# A helical minibinder against a tuatara galectin

The starting design was a 75-residue minibinder, modelled with two of its helices and a loop lying against a galectin from the tuatara, Sphenodon punctatus.

The target: MPPPYMPPAYNVTASIASSMFSQPSVAPPVYNNFRPVTLSNPAVPFQAAIPGHFSQPRKITIVGNVPSNSDRFNVNLKNTMTGNIMLHINPRLKEGVLVRNTLTNGSWGSEERQIYSMPFSFGQAFQMEISSVKNCYRVLVNGLHVFDYTHRIPASQVDQLEITGDVTLSCVQY

The starting binder: PPPPVEFTPEERRMIEEEVRAFADVLREHGPGGAGGSSSKKRRATAAELQILLFAFKQNLRRIRAAARARQERQQ

Predicted structure:
């Protein structure tokens, strides 16, 4: 069963750069750190503590690859004390959908699936950026906006990034 | 060791375009750019340059991997 297939043939470097530099020259000084933490070639499953609030100008950037036989993978912004998942990003390559949801006290809310185009393909490298904009998470893939997701639980409760499933990672910056 | 990948003209064009795009980003936004003032573009942070470099290398690897797969199928 072929996935929704169409890795971008356009210049990915230019797309990422255009998105990156469309913002003001000063992302305000990063909380607690002038430089984000960058991890090279981390293993999956991946977990990292995110100290402080997840709010502008903080970004999470993931550079990775979708294996040719990928079923699905997850990117979760979680709270370790409550077990809640404020943002669950679940690309399902074999189904051709990108599911987003929130886990509150052990129960999933309503799934959001609407996107213009599936940004992930089998065997494709990708760069994903997650940020918080006003009352939404904003997610770009390869420099192109994919979705906004309205906070259902305040983003200030996020204290962990988790990446699991059928994906490999070249870089995680947070 | 396996023979080097031989790129088609289209594959070479894709590589050249990615290299050119990355070079343009460094010229417009990179450190020490004498032309930075002429571009009116903000300077990249070290963190931003790291992401661009990782993404650039990953994209070149994707092109190379696709070319190798094509070459192996043609045998």
């Amino acid at each position: 069963m072929p996935p929704p297939y169409m890795p971008p043939a356009y210049n990915v470097t230019a797309s990422i750069a255009s998105s990156m530099f469309s913002q003001p020259s000063v992302a305000p000084p990063v909380y607690n750190n002038f430089r984000p933490v960058t991890l090279s070639n981390p293993a999956v499953p991946f977990q990292a503590a995110i100290p402080g609030h997840f709010s502008q100008p903080r970004k999470i950037t993931i550079v990775g690859n979708v294996p040719s036989n990928s079923d699905r993978f997850n990117v979760n912004l979680k709270n370790t004390m409550t077990g809640n998942i404020m943002l669950h990003i679940n690309p399902r390559l074999k189904e051709g959908v990108l599911v987003r949801n929130t886990l509150t006290n052990g129960s999933w809310g309503s799934e959001e699936r609407q996107i213009y185009s599936m940004p992930f393909s089998f065997g494709q490298a990708f760069q994903m950026e997650i940020s918080s904009v006003k009352n939404c998470y904003r997610v770009l893939v390869n420099g192109l906006h994919v979705f906004d997701y309205t906070h259902r639980i305040p983003a200030s409760q996020v204290d962990q990034l988790e990446i699991t499933g059928d994906v490999t990672l070249s870089c995680v910056q947070y | 060791p396996p023979p080097p990948v031989e790129f088609t003209p289209e594959e070479r064009r894709m590589i050249e375009e990615e290299v050119r795009a990355f070079a343009d980003v460094l010229r417009e936004h990179g450190p020490g750019g004498a032309g930075g003032s002429s571009s009116k573009k903000r300077r990249a942070t070290a963190a931003e340059l790291q992401i661009l470099l990782f993404a650039f290398k990953q994209n070149l690897r994707r092109i190379r991997a696709a070319a190798r797969a094509r070459q192996e199928r043609q045998q």

The binder's helix 1 ran along the target's N-terminal stretch, from N11 to F21. Its loop met the target around F21, and its helix 3 bridged the target's helical M20 and strand residues such as T61, V63 and C171.

All structures and binding effects here were computed, and none was tested by experiment. Each trial made one edit to the best design so far, which we will call the reference.

## The far end of helix 3

Trial 1 changed F to Y at position 56, where the binder's ring grazed the target's T13. Relative to the reference, the variant was predicted to bind far worse. It could not be placed reliably on the target, and so faint a contact offered little explanation.

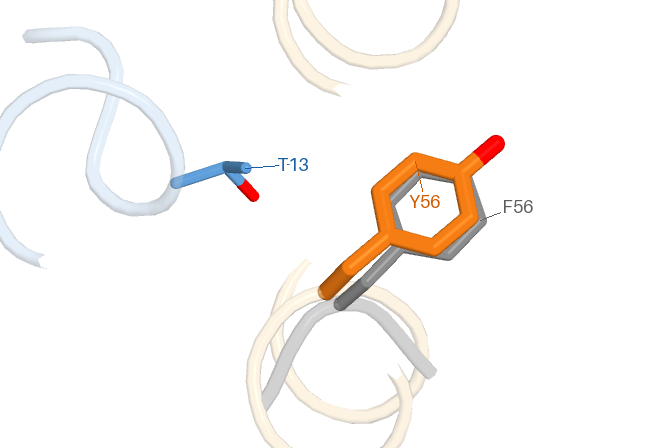
F to Y at position 56, overlaid on the earlier pose near the target's T13, with the old side chain gray, the new one orange and target residues blue. The close-ups each come from a single predicted structure, whose polar contacts are dashed; the discussion ignores those that don't recur across predictions.

Trial 2 changed N to V at position 59, which rested against the target's V12. What followed for predicted binding was severe impairment. No dependable pose emerged. Valine might seem a natural partner for valine, but it branches close to the backbone and may have sat poorly in this helix.

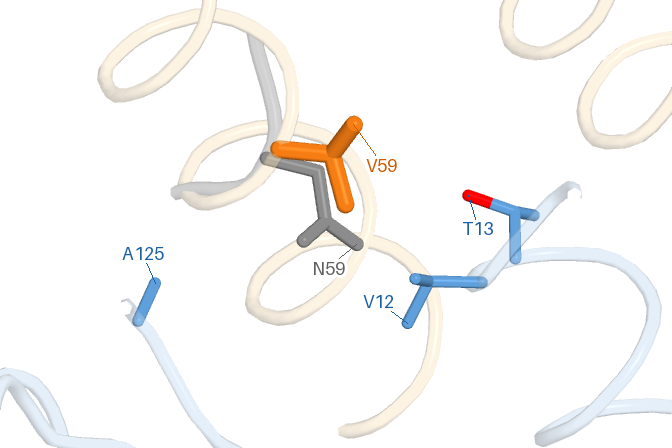
N to V at position 59, overlaid on the earlier pose beside the target's V12, T13 and A125.

Trial 3 changed R to S at position 62, where arginine lay against the target's Q124. The edit was a large predicted gain for binding and became the reference. Serine hydrogen-bonded to the backbone of the target's G123 and A125, while helix 1 picked up contacts with the target's Y10 and A14. A short polar side chain probably let helix 3 settle closer.

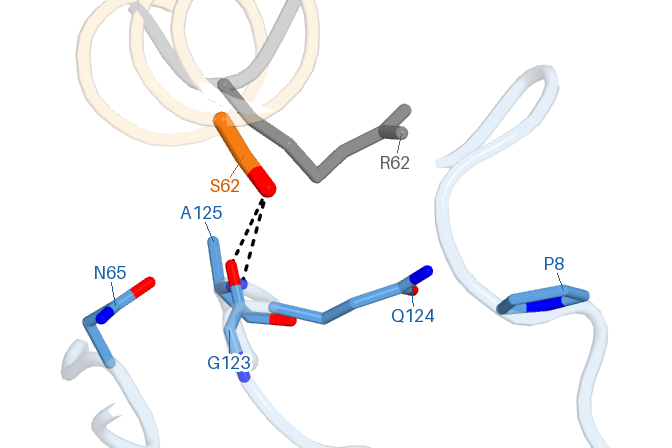
R to S at position 62, with the target's N65, G123, Q124 and A125.

Trial 4 returned to F to Y at position 56, still at the fringe of the target's T13, now with S62 in the binder. Essentially no effect on affinity was expected, and the reference stayed. Tyrosine grazed T13 just as phenylalanine had. The contrast with trial 1 suggested that an edit's effect can depend on the design receiving it.

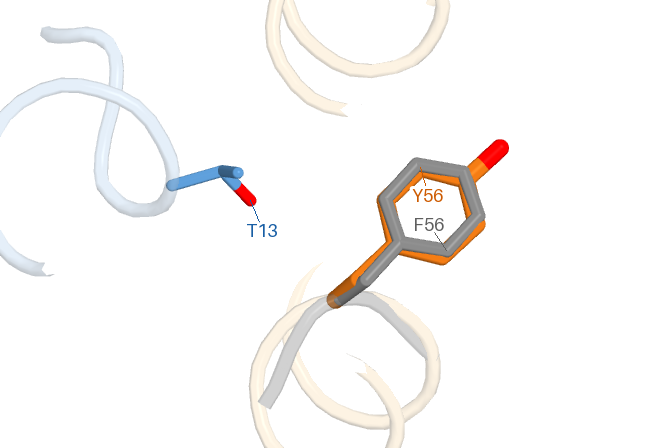
F to Y at position 56 in the S62 binder, beside the target's T13.

## Along the target's N-terminal stretch and neighbouring strands

Trial 5 changed E to V at position 48, which leaned on the target's M20. Against the reference, this variant was predicted to bind much more weakly. Valine reached the target's M20 and F21, but the binder adopted a different pose. A new hydrophobic contact apparently could not replace glutamate's fit in the original arrangement.

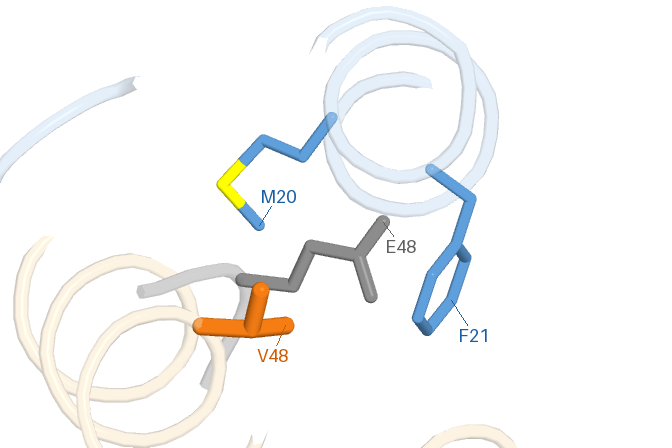
E to V at position 48, with the old binder overlaid on the new pose near the target's M20 and F21.

Trial 6 changed R to A at position 13, where the binder just brushed the target's Y10. The modelled consequence for binding was no net effect, so arginine stayed. Alanine made no lasting contact, and nearby helix 1 contacts reshuffled. This position seemed peripheral.

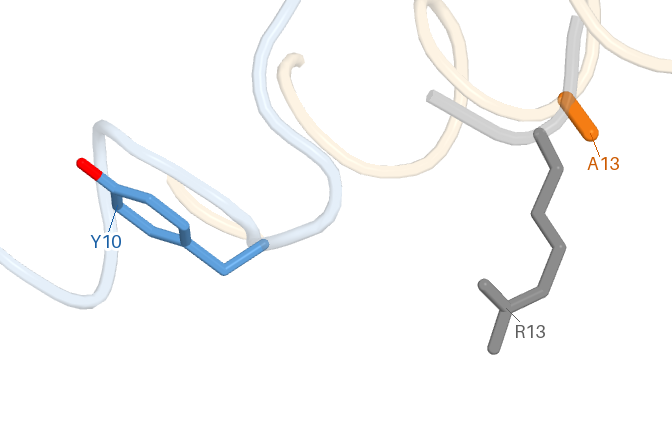
R to A at position 13, near the target's Y10.

Trial 7 changed Q to A at position 58. Glutamine had touched the target's V63 and A125 and hydrogen-bonded to its N65 and S170. The edit was a predicted gain for binding and was carried forward. Alanine only skimmed the target's V63, A125 and S170. Perhaps those hydrogen bonds had not repaid the cost of squeezing glutamine in, and alanine also favours a helix.

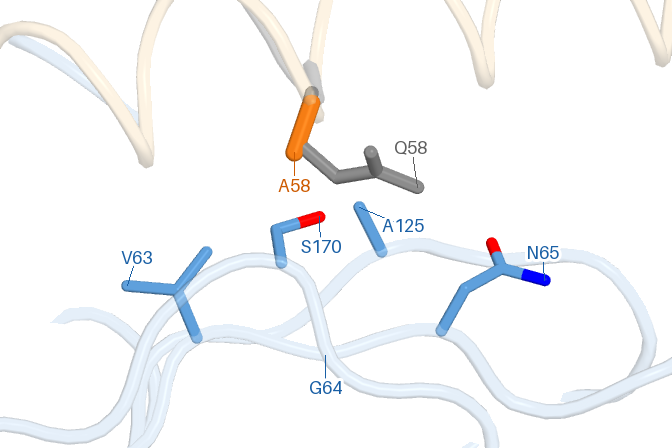
Q to A at position 58, facing the target's V63, N65, A125 and S170.

Trial 8 changed H to R at position 29, which lay against the target's F21. The expected effect on affinity was negligible, and histidine was kept. Arginine maintained the contact, while helix 1 again traded partners near the target's N terminus. Either flat side-chain group could plausibly lie against an aromatic ring.

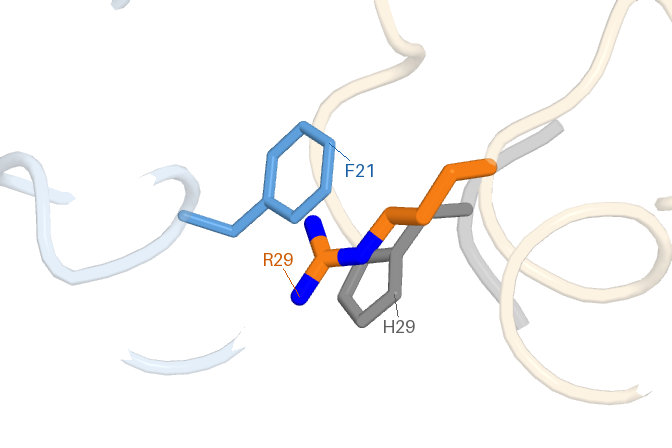
H to R at position 29, against the target's F21.

## The inner face of helix 3 and the adjoining loop

Trial 9 changed A to I at position 58, where alanine lightly met the target's V63, A125 and S170. Compared with the reference, the variant was predicted to bind far worse. Its placement became uncertain. With alanine outperforming both glutamine and isoleucine, the likeliest reading was that this site had little room.

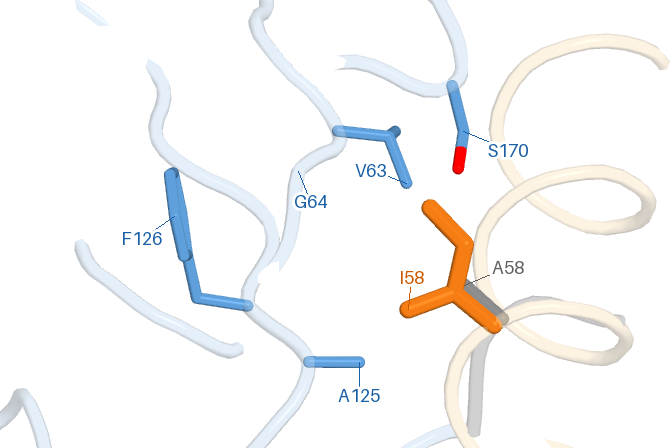
A to I at position 58, overlaid on the earlier pose among the target's V63, G64, A125, F126 and S170.

Trial 10 changed L to N at position 52, which nestled among the target's A17, M20 and F21. What followed was a steep fall in predicted binding. No trustworthy pose remained. A polar amide was probably a poor cover for this hydrophobic patch, since burial would cost it its hydrogen bonds to water.

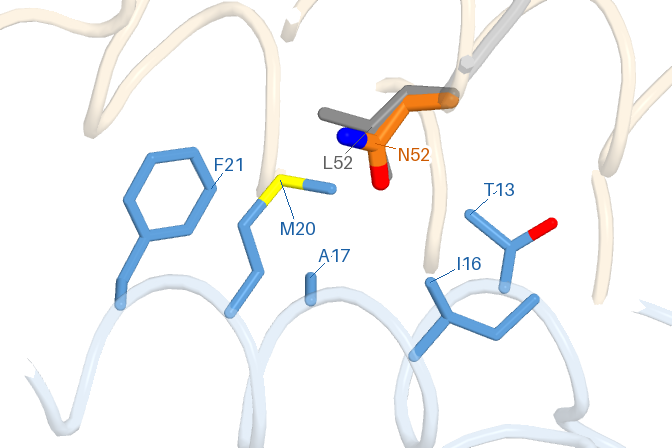
L to N at position 52, overlaid on the earlier pose by the target's A17, M20 and F21.

Trial 11 changed S to I at position 62. In this reference, serine hydrogen-bonded to the target's Q124 and the backbone of its G123. The edit was a large predicted loss for binding. The complex had no well-defined arrangement. Isoleucine lacked the hydroxyl and, like the original arginine, was presumably too bulky.

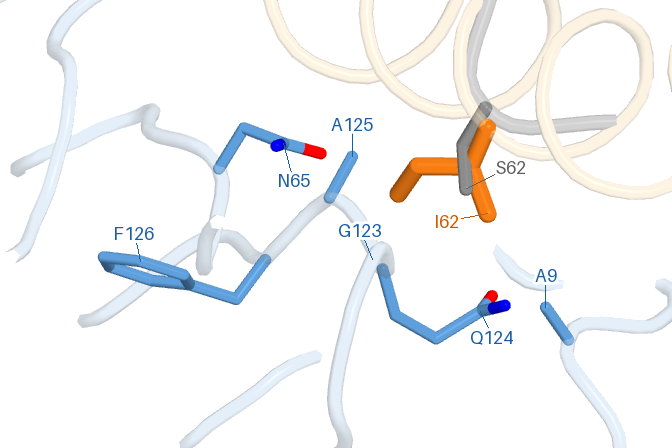
S to I at position 62, overlaid on the earlier pose near the target's G123, Q124 and A125.

Trial 12 changed A to K at position 44, a loop residue set against the target's F21. The computed effect on affinity was strongly detrimental. The binder found no convincing placement, perhaps because a long, charged side chain could not fit where a methyl group had met the ring.

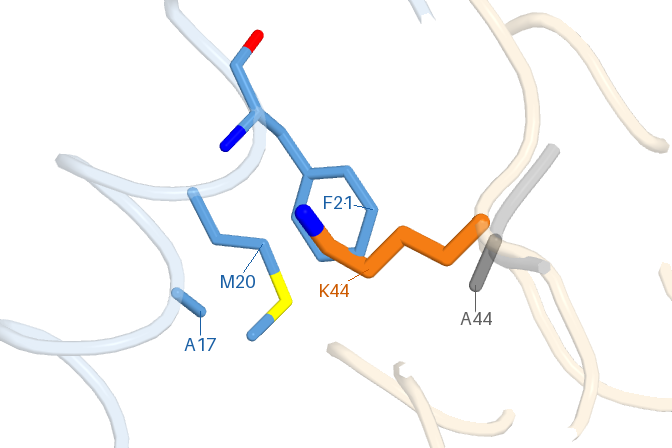
A to K at position 44, overlaid on the earlier pose beside the target's A17, M20 and F21.

Trial 13 changed E to Y at position 48, the glutamate resting on the target's M20. Relative to the reference, binding was predicted to be much poorer. Tyrosine held no consistent contact, and the binder shifted, bringing its N-terminal region to the target's Y116, N142 and L144. Both valine and tyrosine had moved the pose, suggesting that glutamate helped specify it, though its contact with M20 did not show how.

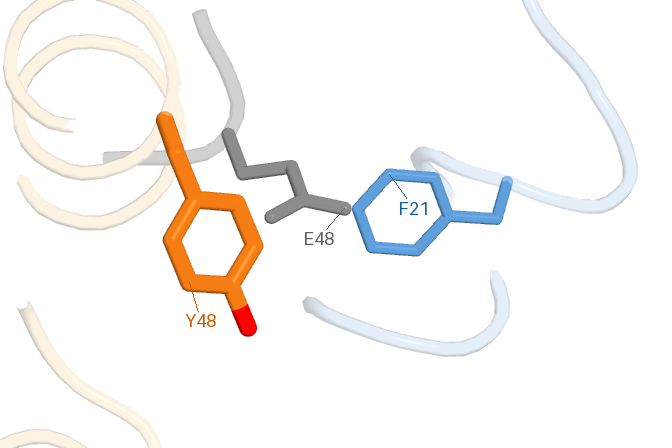
E to Y at position 48, with the old binder overlaid on the new pose near the target's F21.

## Around the target's T13, V63 and F21

Trial 14 changed F to L at position 22, where the binder's ring sat on the target's T13. The predicted result for binding was enhancement, and this became the reference. Leucine kept the T13 contact, and the binder's M14 and E18 gained contacts with the target's P7 and V12, respectively. Those shifts had also appeared without benefit in trial 8, so they did not explain the gain. The smaller side chain may simply have fitted better.

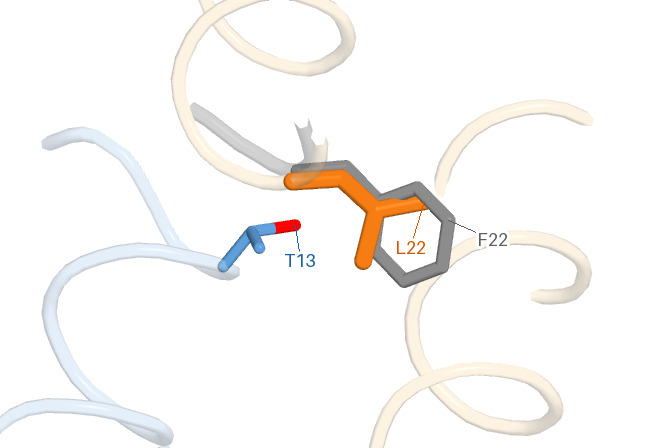
F to L at position 22, against the target's T13.

Trial 15 changed F to Q at position 54, which spread across the target's S40, V63, S170 and C171. The edit was about neutral for predicted binding and was not retained. Glutamine still reached the target's V63 and C171. This partly polar surface apparently did not require an aromatic ring.

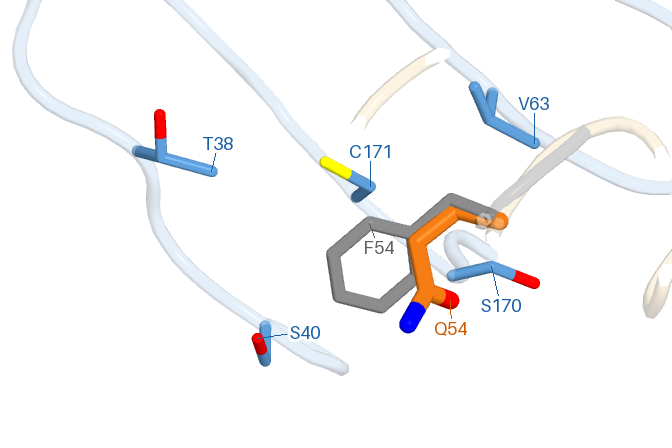
F to Q at position 54, over the target's S40, V63, S170 and C171.

Trial 16 changed R to Q at position 42. This loop arginine touched the target's F21 and S25 and hydrogen-bonded to the backbone of its M20. Little effect on affinity was expected, and the reference held. Glutamine kept only the F21 contact, while the binder's S62 gained hydrogen bonds. Either arginine's extra contacts mattered little or those gains offset them.

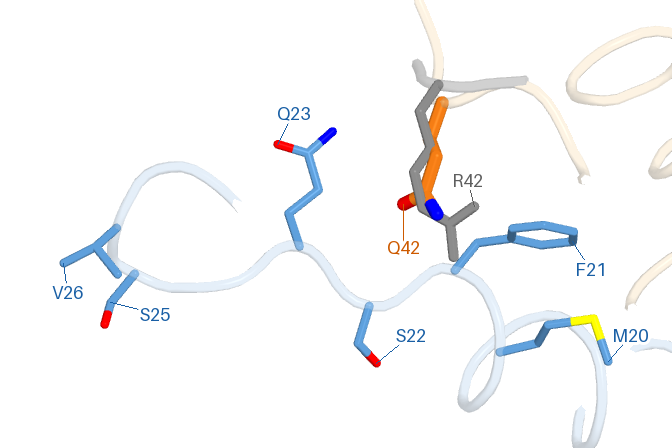
R to Q at position 42, near the target's M20, F21 and S25.

Trial 17 changed E to R at position 18. Glutamate lay against the target's N11 and V12, hydrogen-bonding to the backbone of V12 and T13 and to the T13 side chain. Against the reference, the variant was predicted to bind far worse. Its pose could not be established. A carboxylate can accept hydrogen bonds from backbone amides at the start of a helix, a job that arginine, a donor, presumably could not do.

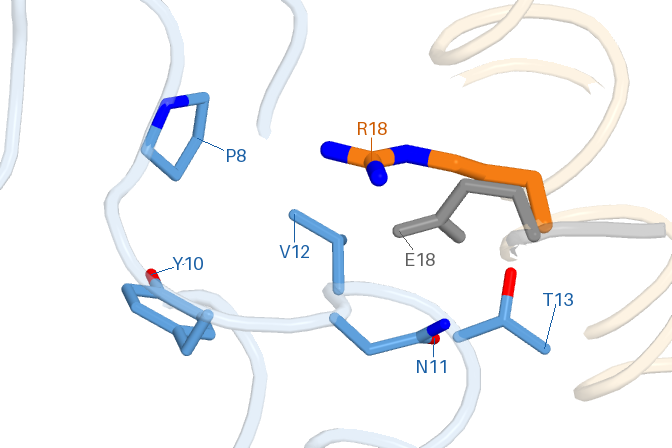
E to R at position 18, overlaid on the earlier pose beside the target's N11, V12 and T13.

## What this target wants

The best design came from trial 14 and combined R to S at position 62, Q to A at position 58 and F to L at position 22. It had a confidently modelled interface and was predicted to bind far better than the start.

Its sequence: PPPPVEFTPEERRMIEEEVRALADVLREHGPGGAGGSSSKKRRATAAELQILLFAFKANLRSIRAAARARQERQQ

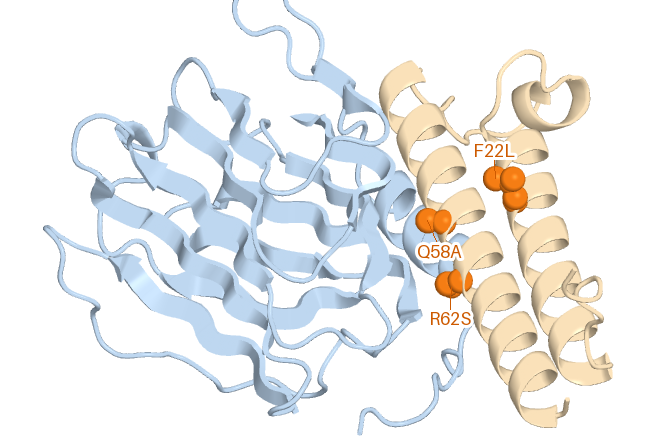
The final complex, with the target pale blue, the binder pale orange and the side chains changed from the start as orange spheres.

The predictions favoured two anchors on the binder: the hydrogen-bond acceptor E18 at the target's V12 and T13, and the hydrophobic L52 on the target's A17, M20 and F21. Around them, they preferred leucine at binder position 22, a small residue at 44, glutamate at 48 and, on the starting background, asparagine over valine at 59. The binder's A47, Q50 and I51 also contacted the target but were never varied.

Facing the target's V63 and G123 to A125, the predictions favoured small side chains: alanine at binder position 58 and serine at 62, although serine's hydrogen bonds varied between models. Binder positions 13, 29, 42 and 54 tolerated the replacements tried, and 56 did so once S62 was present. The changes they disfavoured were bulk at 44, 58 or 62, a polar residue at 52, hydrophobic replacements at 48 and charge reversal at 18.